Scientist: The target is the Mrr-like N-terminal domain-containing restriction system protein from Mycobacteriales.

Target sequence: MPVWSGFLKPVLEVLADGKVWKRRELLEAVCNHVGLTDEQRLEPLSSGESRAENRVGWAVSALYKAELVEKPQRAAYRLNDAGRQFLDQHPNGISEKTLKTLPVYQAYVA

Starting minibinder: MTDEELEEFLEYAGIDEDDFYFVISKALGSPDDDLTNDERFEIAAENYPDFWARYEEYLARRA

The predicted pose of the binder on its target:
Amino acid sequence: MPVWSGFLKPVLEVLADGKVWKRRELLEAVCNHVGLTDEQRLEPLSSGESRAENRVGWAVSALYKAELVEKPQRAAYRLNDAGRQFLDQHPNGISEKTLKTLPVYQAYVA
Amino acid sequence: MTDEELEEFLEYAGIDEDDFYFVISKALGSPDDDLTNDERFEIAAENYPDFWARYEEYLARRA
Repeated sequence: MPVWSGFLKPVLEVLADGKVWKRRELLEAVCNHVGLTDEQRLEPLSSGESRAENRVGWAVSALYKAELVEKPQRAAYRLNDAGRQFLDQHPNGISEKTLKTLPVYQAYVA
Repeated sequence: MTDEELEEFLEYAGIDEDDFYFVISKALGSPDDDLTNDERFEIAAENYPDFWARYEEYLARRA
């Protein structure tokens, strides 16, 4: 199973259809897009929460802080123009190091 | 606490979910891969003013 930053590009790819995605639906769609097994998708944290969805959630939050996705409503996400360009500009992968090239993201993590 | 309960409280308190998780990530030095919601809540309480008072208020209104 990927670590949280391994979901960065998959989140953008799911959002690339331009639709507004509710957070829970987005997390599930990203897990499906990555092709996680049923076992991986159901793997719990010690509290019973899904480990996979927790990691996707971190990736979504990082992309929002990088201003690559927008939130038209609370807990609802849509790819913005910058996010579409960023996805197109990084066909070989996106890591946290890739996000840190964006000054807005670097300011949040500093 | 369940994900649903956390989300309801964050909405009540006017706390953005992405800001909440980011505050926790900064406190830990990395994104949280293994914390429970109870542990996240405890970390957040150190980083938001009046967090416990808002939570007690939320519980009182739910009842």

All structures and binding effects here are computed, not measured.

Does putting glutamate in place of the binder's Phe22 and glycine in place of Asp32 hurt binding?

Colleague: No, it is predicted to help, and this mutant becomes the baseline. In helix 2, Glu22 keeps phenylalanine's packing against the target's Lys65 and Tyr108 and adds a salt bridge to Lys65. Loop residue 32 still hydrogen-bonds to the target's Trp58 through its backbone. The new charge pair may help, but neither change is tested alone.

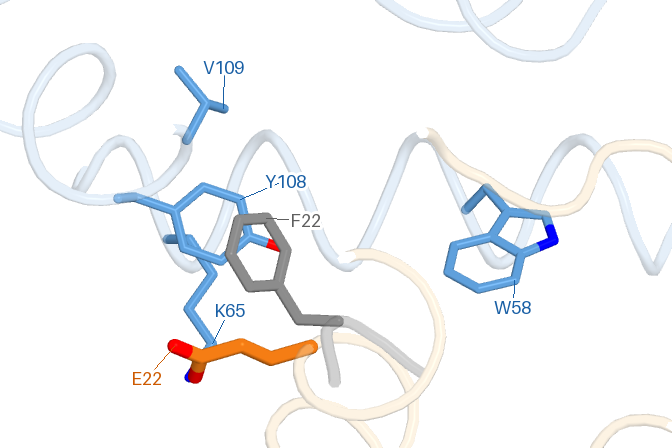
Glutamate in place of Phe22 near Lys65 and Tyr108, with the old side chain gray, the new one orange and target residues blue. The close-ups each come from a single predicted structure, whose polar contacts are dashed; the text goes by what most predictions agree on, which may be fewer bonds.

Scientist: Can you tell me whether glutamate in place of Asp3 damages the interface?

Colleague: No, predicted binding holds, and the baseline stays. This helix 1 position loses its salt bridge to the target's Arg24 but eases away from the like-charged Glu49. New salt bridges elsewhere may also compensate.

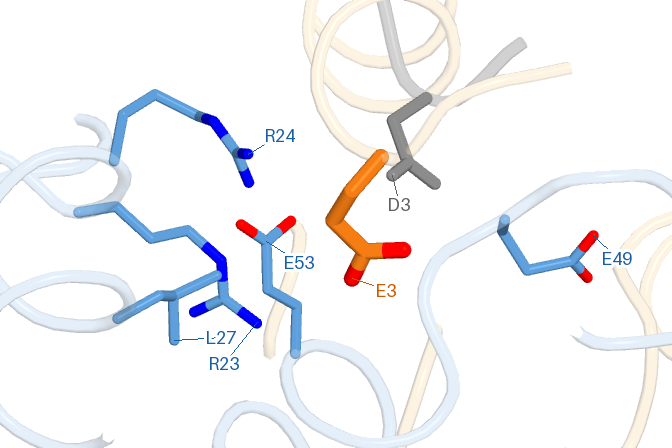
Glutamate in place of Asp3, with the target's Arg24, Glu49 and Glu53.

Scientist: Should glutamine in place of both Ser25 and Asp33 be avoided?

Colleague: No, it boosts predicted binding, and both changes are kept. Position 25, in helix 2, shifts from the target's Trp58 to Tyr108. In the loop, Gln33 retains aspartate's contacts with the target's Val3, Trp4 and Arg55, while backbone hydrogen bonding to Asn54 passes to the binder's Asp34 and Leu35.

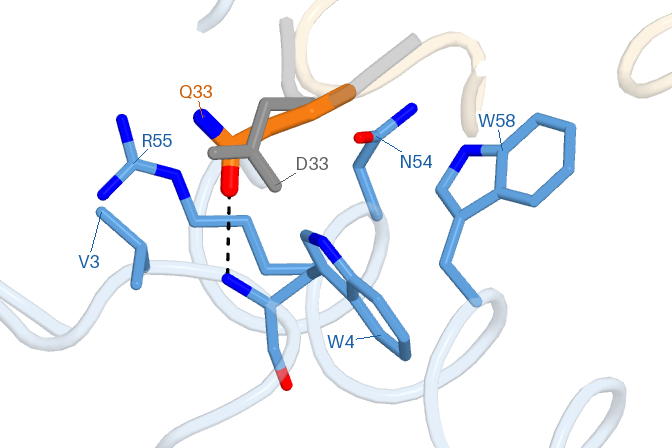
Glutamine in place of Asp33, with the target's Val3, Trp4, Asn54 and Arg55.

Scientist: Describe the effect of tyrosine in place of Gly32 with glutamate in place of Asp34.

Colleague: Predicted affinity falls sharply. Tyr32 packs against the target's Trp4 and Trp58 and hydrogen-bonds to Tyr105, but loses the backbone bond to Trp58. Glu34 keeps salt bridges to the target's Arg51 and Arg55, yet leaves Leu45 and Asn54. Larger side chains may unseat this loop.

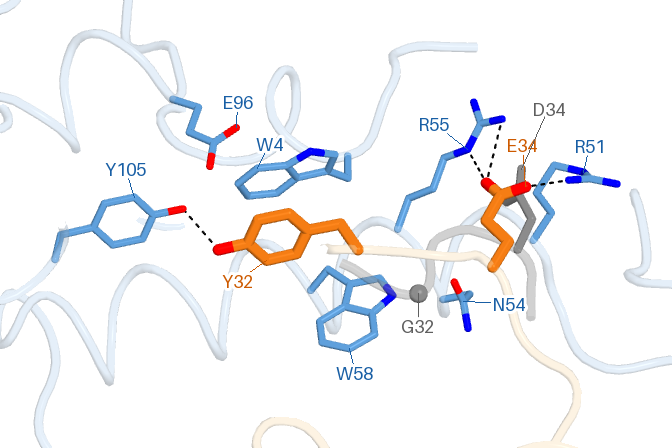
Tyrosine in place of Gly32 and glutamate in place of Asp34, with the target's Trp4, Arg51, Arg55 and Trp58.

Scientist: Does valine in place of Phe41 hurt binding?

Colleague: No, the prediction improves, and valine joins the baseline. Neither residue makes lasting target contact from this spot in helix 3, so the contacts don't explain the gain.

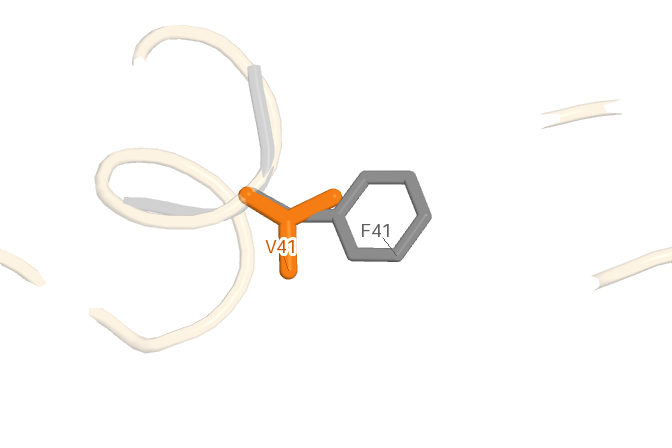
Valine in place of Phe41, with no target residue close enough to draw.

Scientist: Would glycine in place of Gln25 with isoleucine in place of Pro31 damage the interface?

Colleague: Yes, predicted binding suffers badly. Gly25 gives up the packing on the target's Tyr108, while Ile31 meets Trp4 and Trp58 as proline does. Glycine tends to destabilize helices and proline stiffens loops, so either change could loosen the binder.

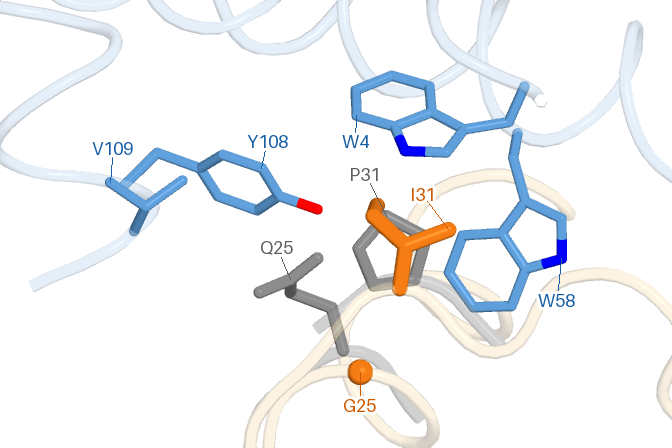
Glycine in place of Gln25 and isoleucine in place of Pro31, with the target's Trp4, Trp58 and Tyr108.

Scientist: Should glutamate in place of Leu10 with tyrosine in place of Gln25 be avoided?

Colleague: Yes, predicted binding drops. Tyr25 touches the target's Tyr108 and Val109 and hydrogen-bonds to Glu96. But in helix 1, position 10 loses its backbone bond to the target's Arg74, and neighboring Glu11 stops packing there. Those losses may outweigh the gains.

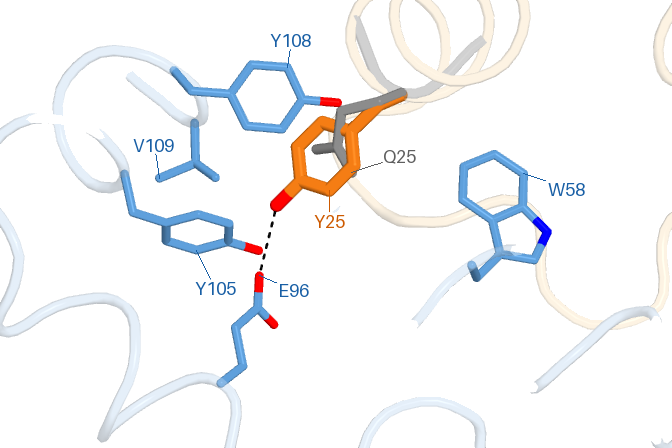
Tyrosine in place of Gln25, with the target's Glu96, Tyr108 and Val109.

Scientist: What happens with valine in place of Ile15 and tyrosine in place of Ile24?

Colleague: Predicted affinity falls steeply. Loop residue 15 keeps its backbone bond to the target's Arg74, and position 24 in helix 2 still rests on Trp58. The binder's Glu11 leaves Arg74, but the contacts hardly explain so large a fall.

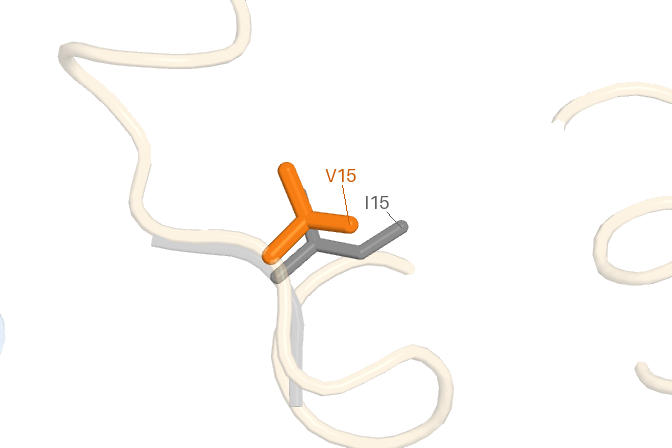
Valine in place of Ile15, with no target residue near enough to show.

Scientist: Do lysine in place of Glu7 and alanine in place of Gly32 hurt binding?

Colleague: Yes, the prediction is far worse, with no reliable bound arrangement. In the baseline, Glu7 in helix 1 pairs with the target's Arg24, and Gly32 bonds to Trp58. Lysine might repel that arginine, or alanine might disturb the loop.

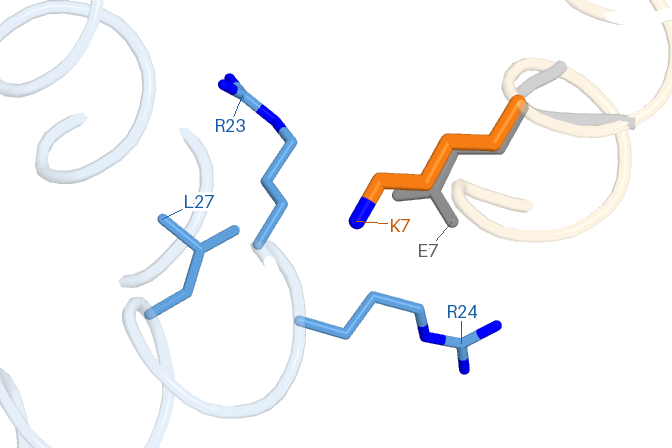
Lysine in place of Glu7, overlaid on the baseline's pose, with the target's Arg23 and Arg24.

Scientist: Can you tell me whether arginine in place of Tyr21 with lysine in place of Ser30 damages the interface?

Colleague: No, it likely benefits binding, and both are carried forward. In helix 2, Arg21 preserves packing on the target's Gly57, Trp58 and Ser61, though a hydrogen bond to Arg23 gives way to like charges close together. Loop residue 30 has no lasting contact either way. The binder's Gln25 gains a hydrogen bond to the target's Tyr108, but the cause of the improvement is unclear.

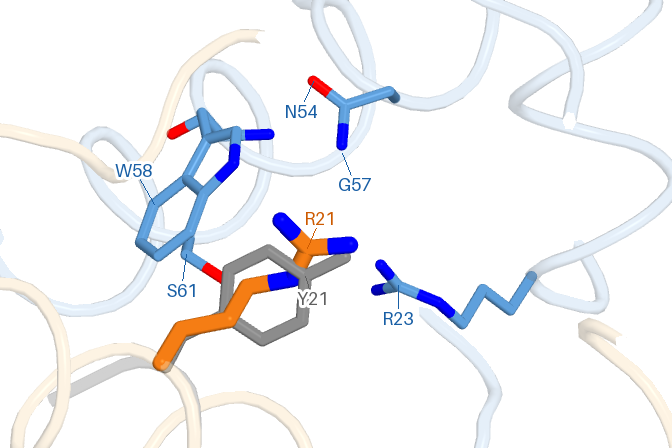
Arginine in place of Tyr21, with the target's Arg23, Gly57, Trp58 and Ser61.

Scientist: Should leucine in place of Asp3 be avoided?

Colleague: Yes, predicted binding drops heavily. Leucine forfeits the salt bridge to the target's Arg24. Glutamate loses it too, harmlessly, so the likelier problem is a hydrophobic side chain in charged surroundings.

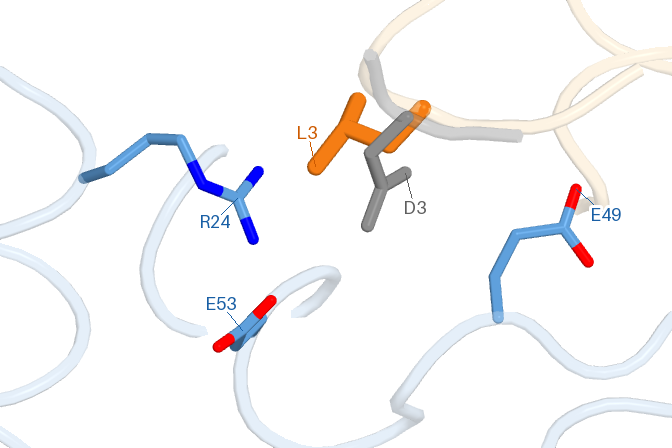
Leucine in place of Asp3, with the target's Arg24, Glu49 and Glu53.

Scientist: Describe the effect of asparagine in place of Lys26.

Colleague: Predicted affinity falls. Both only graze the target's Tyr108 from helix 2, so contacts offer little explanation. Asparagine's weaker preference for helices may matter.

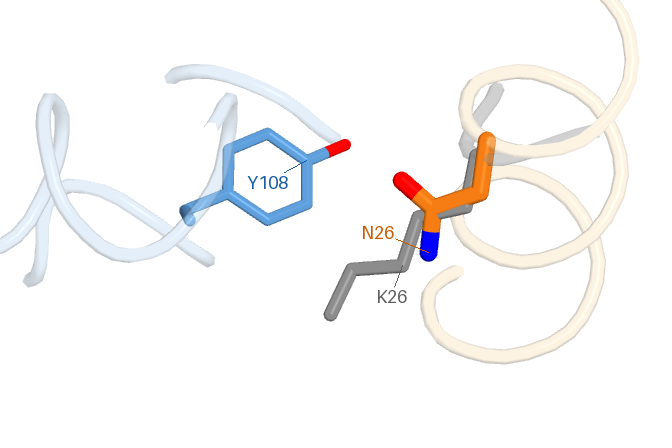
Asparagine in place of Lys26, with the target's Tyr108.

Scientist: Do leucine in place of Tyr55 and arginine in place of Leu59 hurt binding?

Colleague: No, they are predicted to help, and both enter the baseline. These helix 4 positions have no persistent target contact before or after, so the effect is presumably indirect.

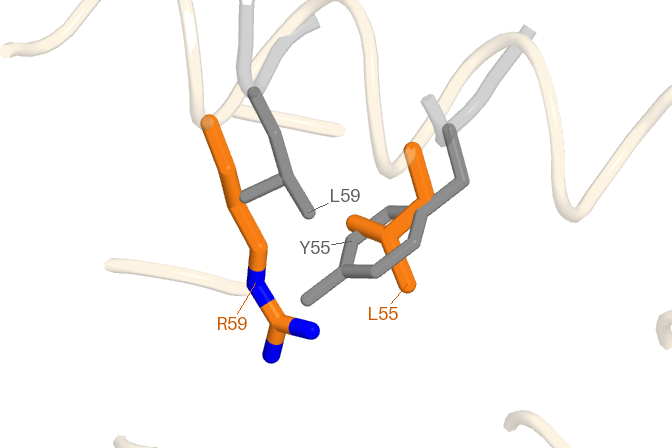
Leucine in place of Tyr55 and arginine in place of Leu59, with no target residue in drawing range.

Scientist: Would glutamate in place of Gln33 damage the interface?

Colleague: Yes, binding likely suffers. Glutamate keeps the contacts with the target's Val3, Trp4 and Arg55, but the binder's Asp34 and Leu35 lose their backbone bonds to Asn54. Those are also absent with aspartate at 33, suggesting that a neutral amide seats the loop better.

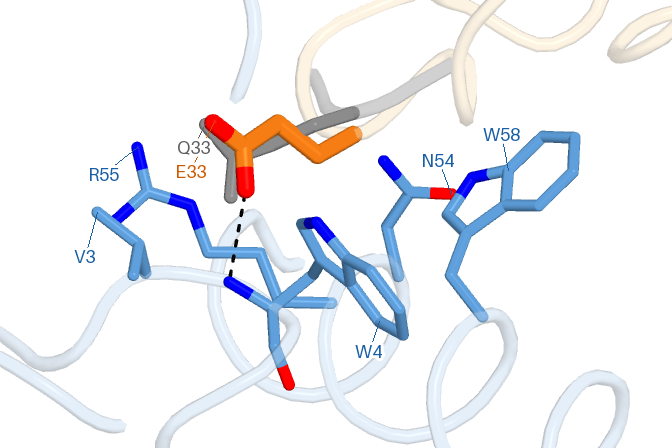
Glutamate in place of Gln33, with the target's Val3, Trp4, Asn54 and Arg55.

Scientist: Should leucine in place of Glu7 be avoided?

Colleague: Not necessarily; the prediction is neutral, and the baseline keeps glutamate. Leucine drops the salt bridge to the target's Arg24 and only brushes Arg74. That bridge seems dispensable, so losing it probably doesn't explain the lysine mutant's result.

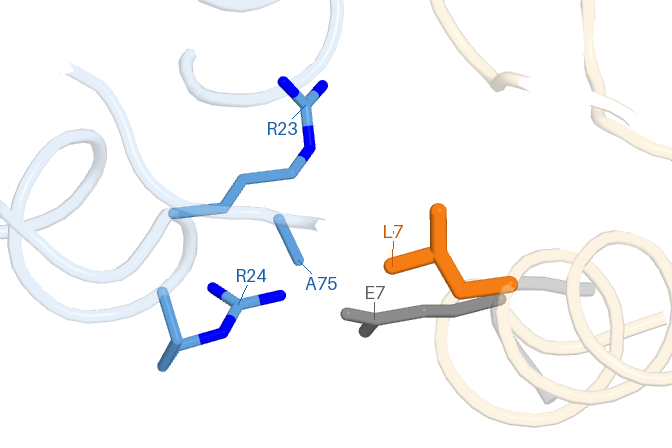
Leucine in place of Glu7, with the target's Arg23, Arg24 and Ala75.

Scientist: What happens with leucine in place of Ile15 and arginine in place of Glu22?

Colleague: Predicted affinity plunges. Leu15 keeps the backbone bond to the target's Arg74. Arg22 still packs on the target's Lys65 and Tyr108, but replaces the salt bridge with like charges, and the binder's loop loses its bonds to Asn54. Repulsion is plausible, though leucine may contribute.

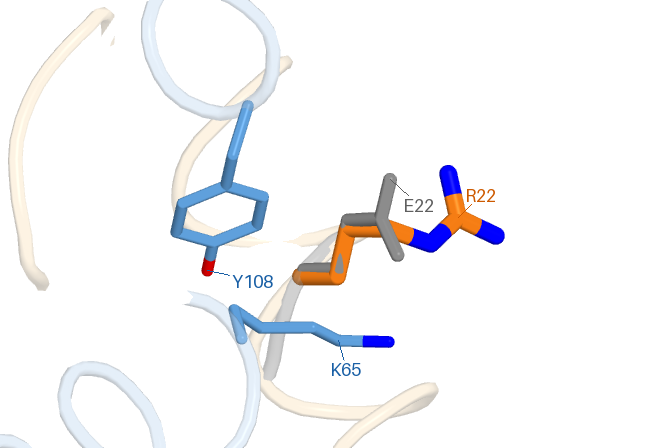
Arginine in place of Glu22, with the target's Lys65 and Tyr108.

Scientist: Does methionine in place of Arg40 hurt binding?

Colleague: No, it is predicted to help, and it is kept. From helix 3, arginine scarcely reaches the target's Trp58, whereas methionine packs against it. A flexible, nonpolar side chain plausibly suits that aromatic ring.

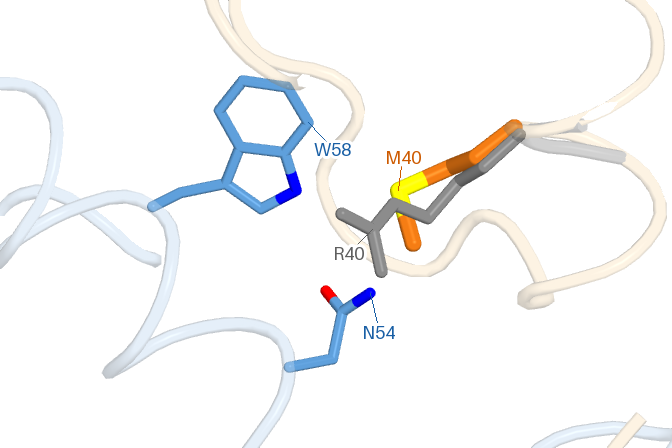
Methionine in place of Arg40, with the target's Asn54 and Trp58.

Scientist: Which design comes out best?

Colleague: That last mutant, with a confidently modelled interface and far better predicted binding than the start: MTDEELEEFLEYAGIDEDDFREVIQKALGKPGQDLTNDEMVEIAAENYPDFWARLEEYRARRA

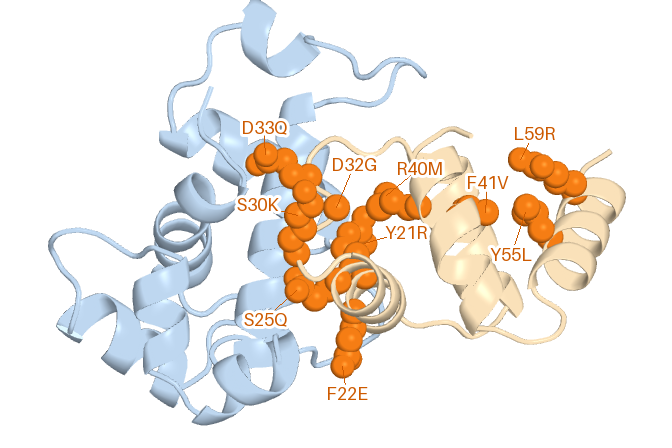
The final complex, with the target pale blue, the binder pale orange and side chains that differ from the start as orange spheres.

Scientist: What does this target want from a binder?

Colleague: The predictions favor surrounding its Trp58 with nonpolar surface, here from the binder's Arg21, Ile24, Pro31 and Met40. They favor acids facing its basic residues: Asp16 and Asp18 at Lys71, Asp19 and Glu22 at Lys65, and Asp34 at Arg51 and Arg55. The best design also has glutamine at 25 against the target's Tyr108, and a loop with glycine at 32 and neutral glutamine at 33, whose backbone bonds to Trp58 and Asn54.

Single changes argue against leucine at binder position 3, asparagine at 26 and glutamate at 33. Paired changes caution, less decisively, against positive charge at 7 or 22, extra bulk at 32 and 34, and replacing Leu10, Ile15, Ile24, Gln25 or Pro31.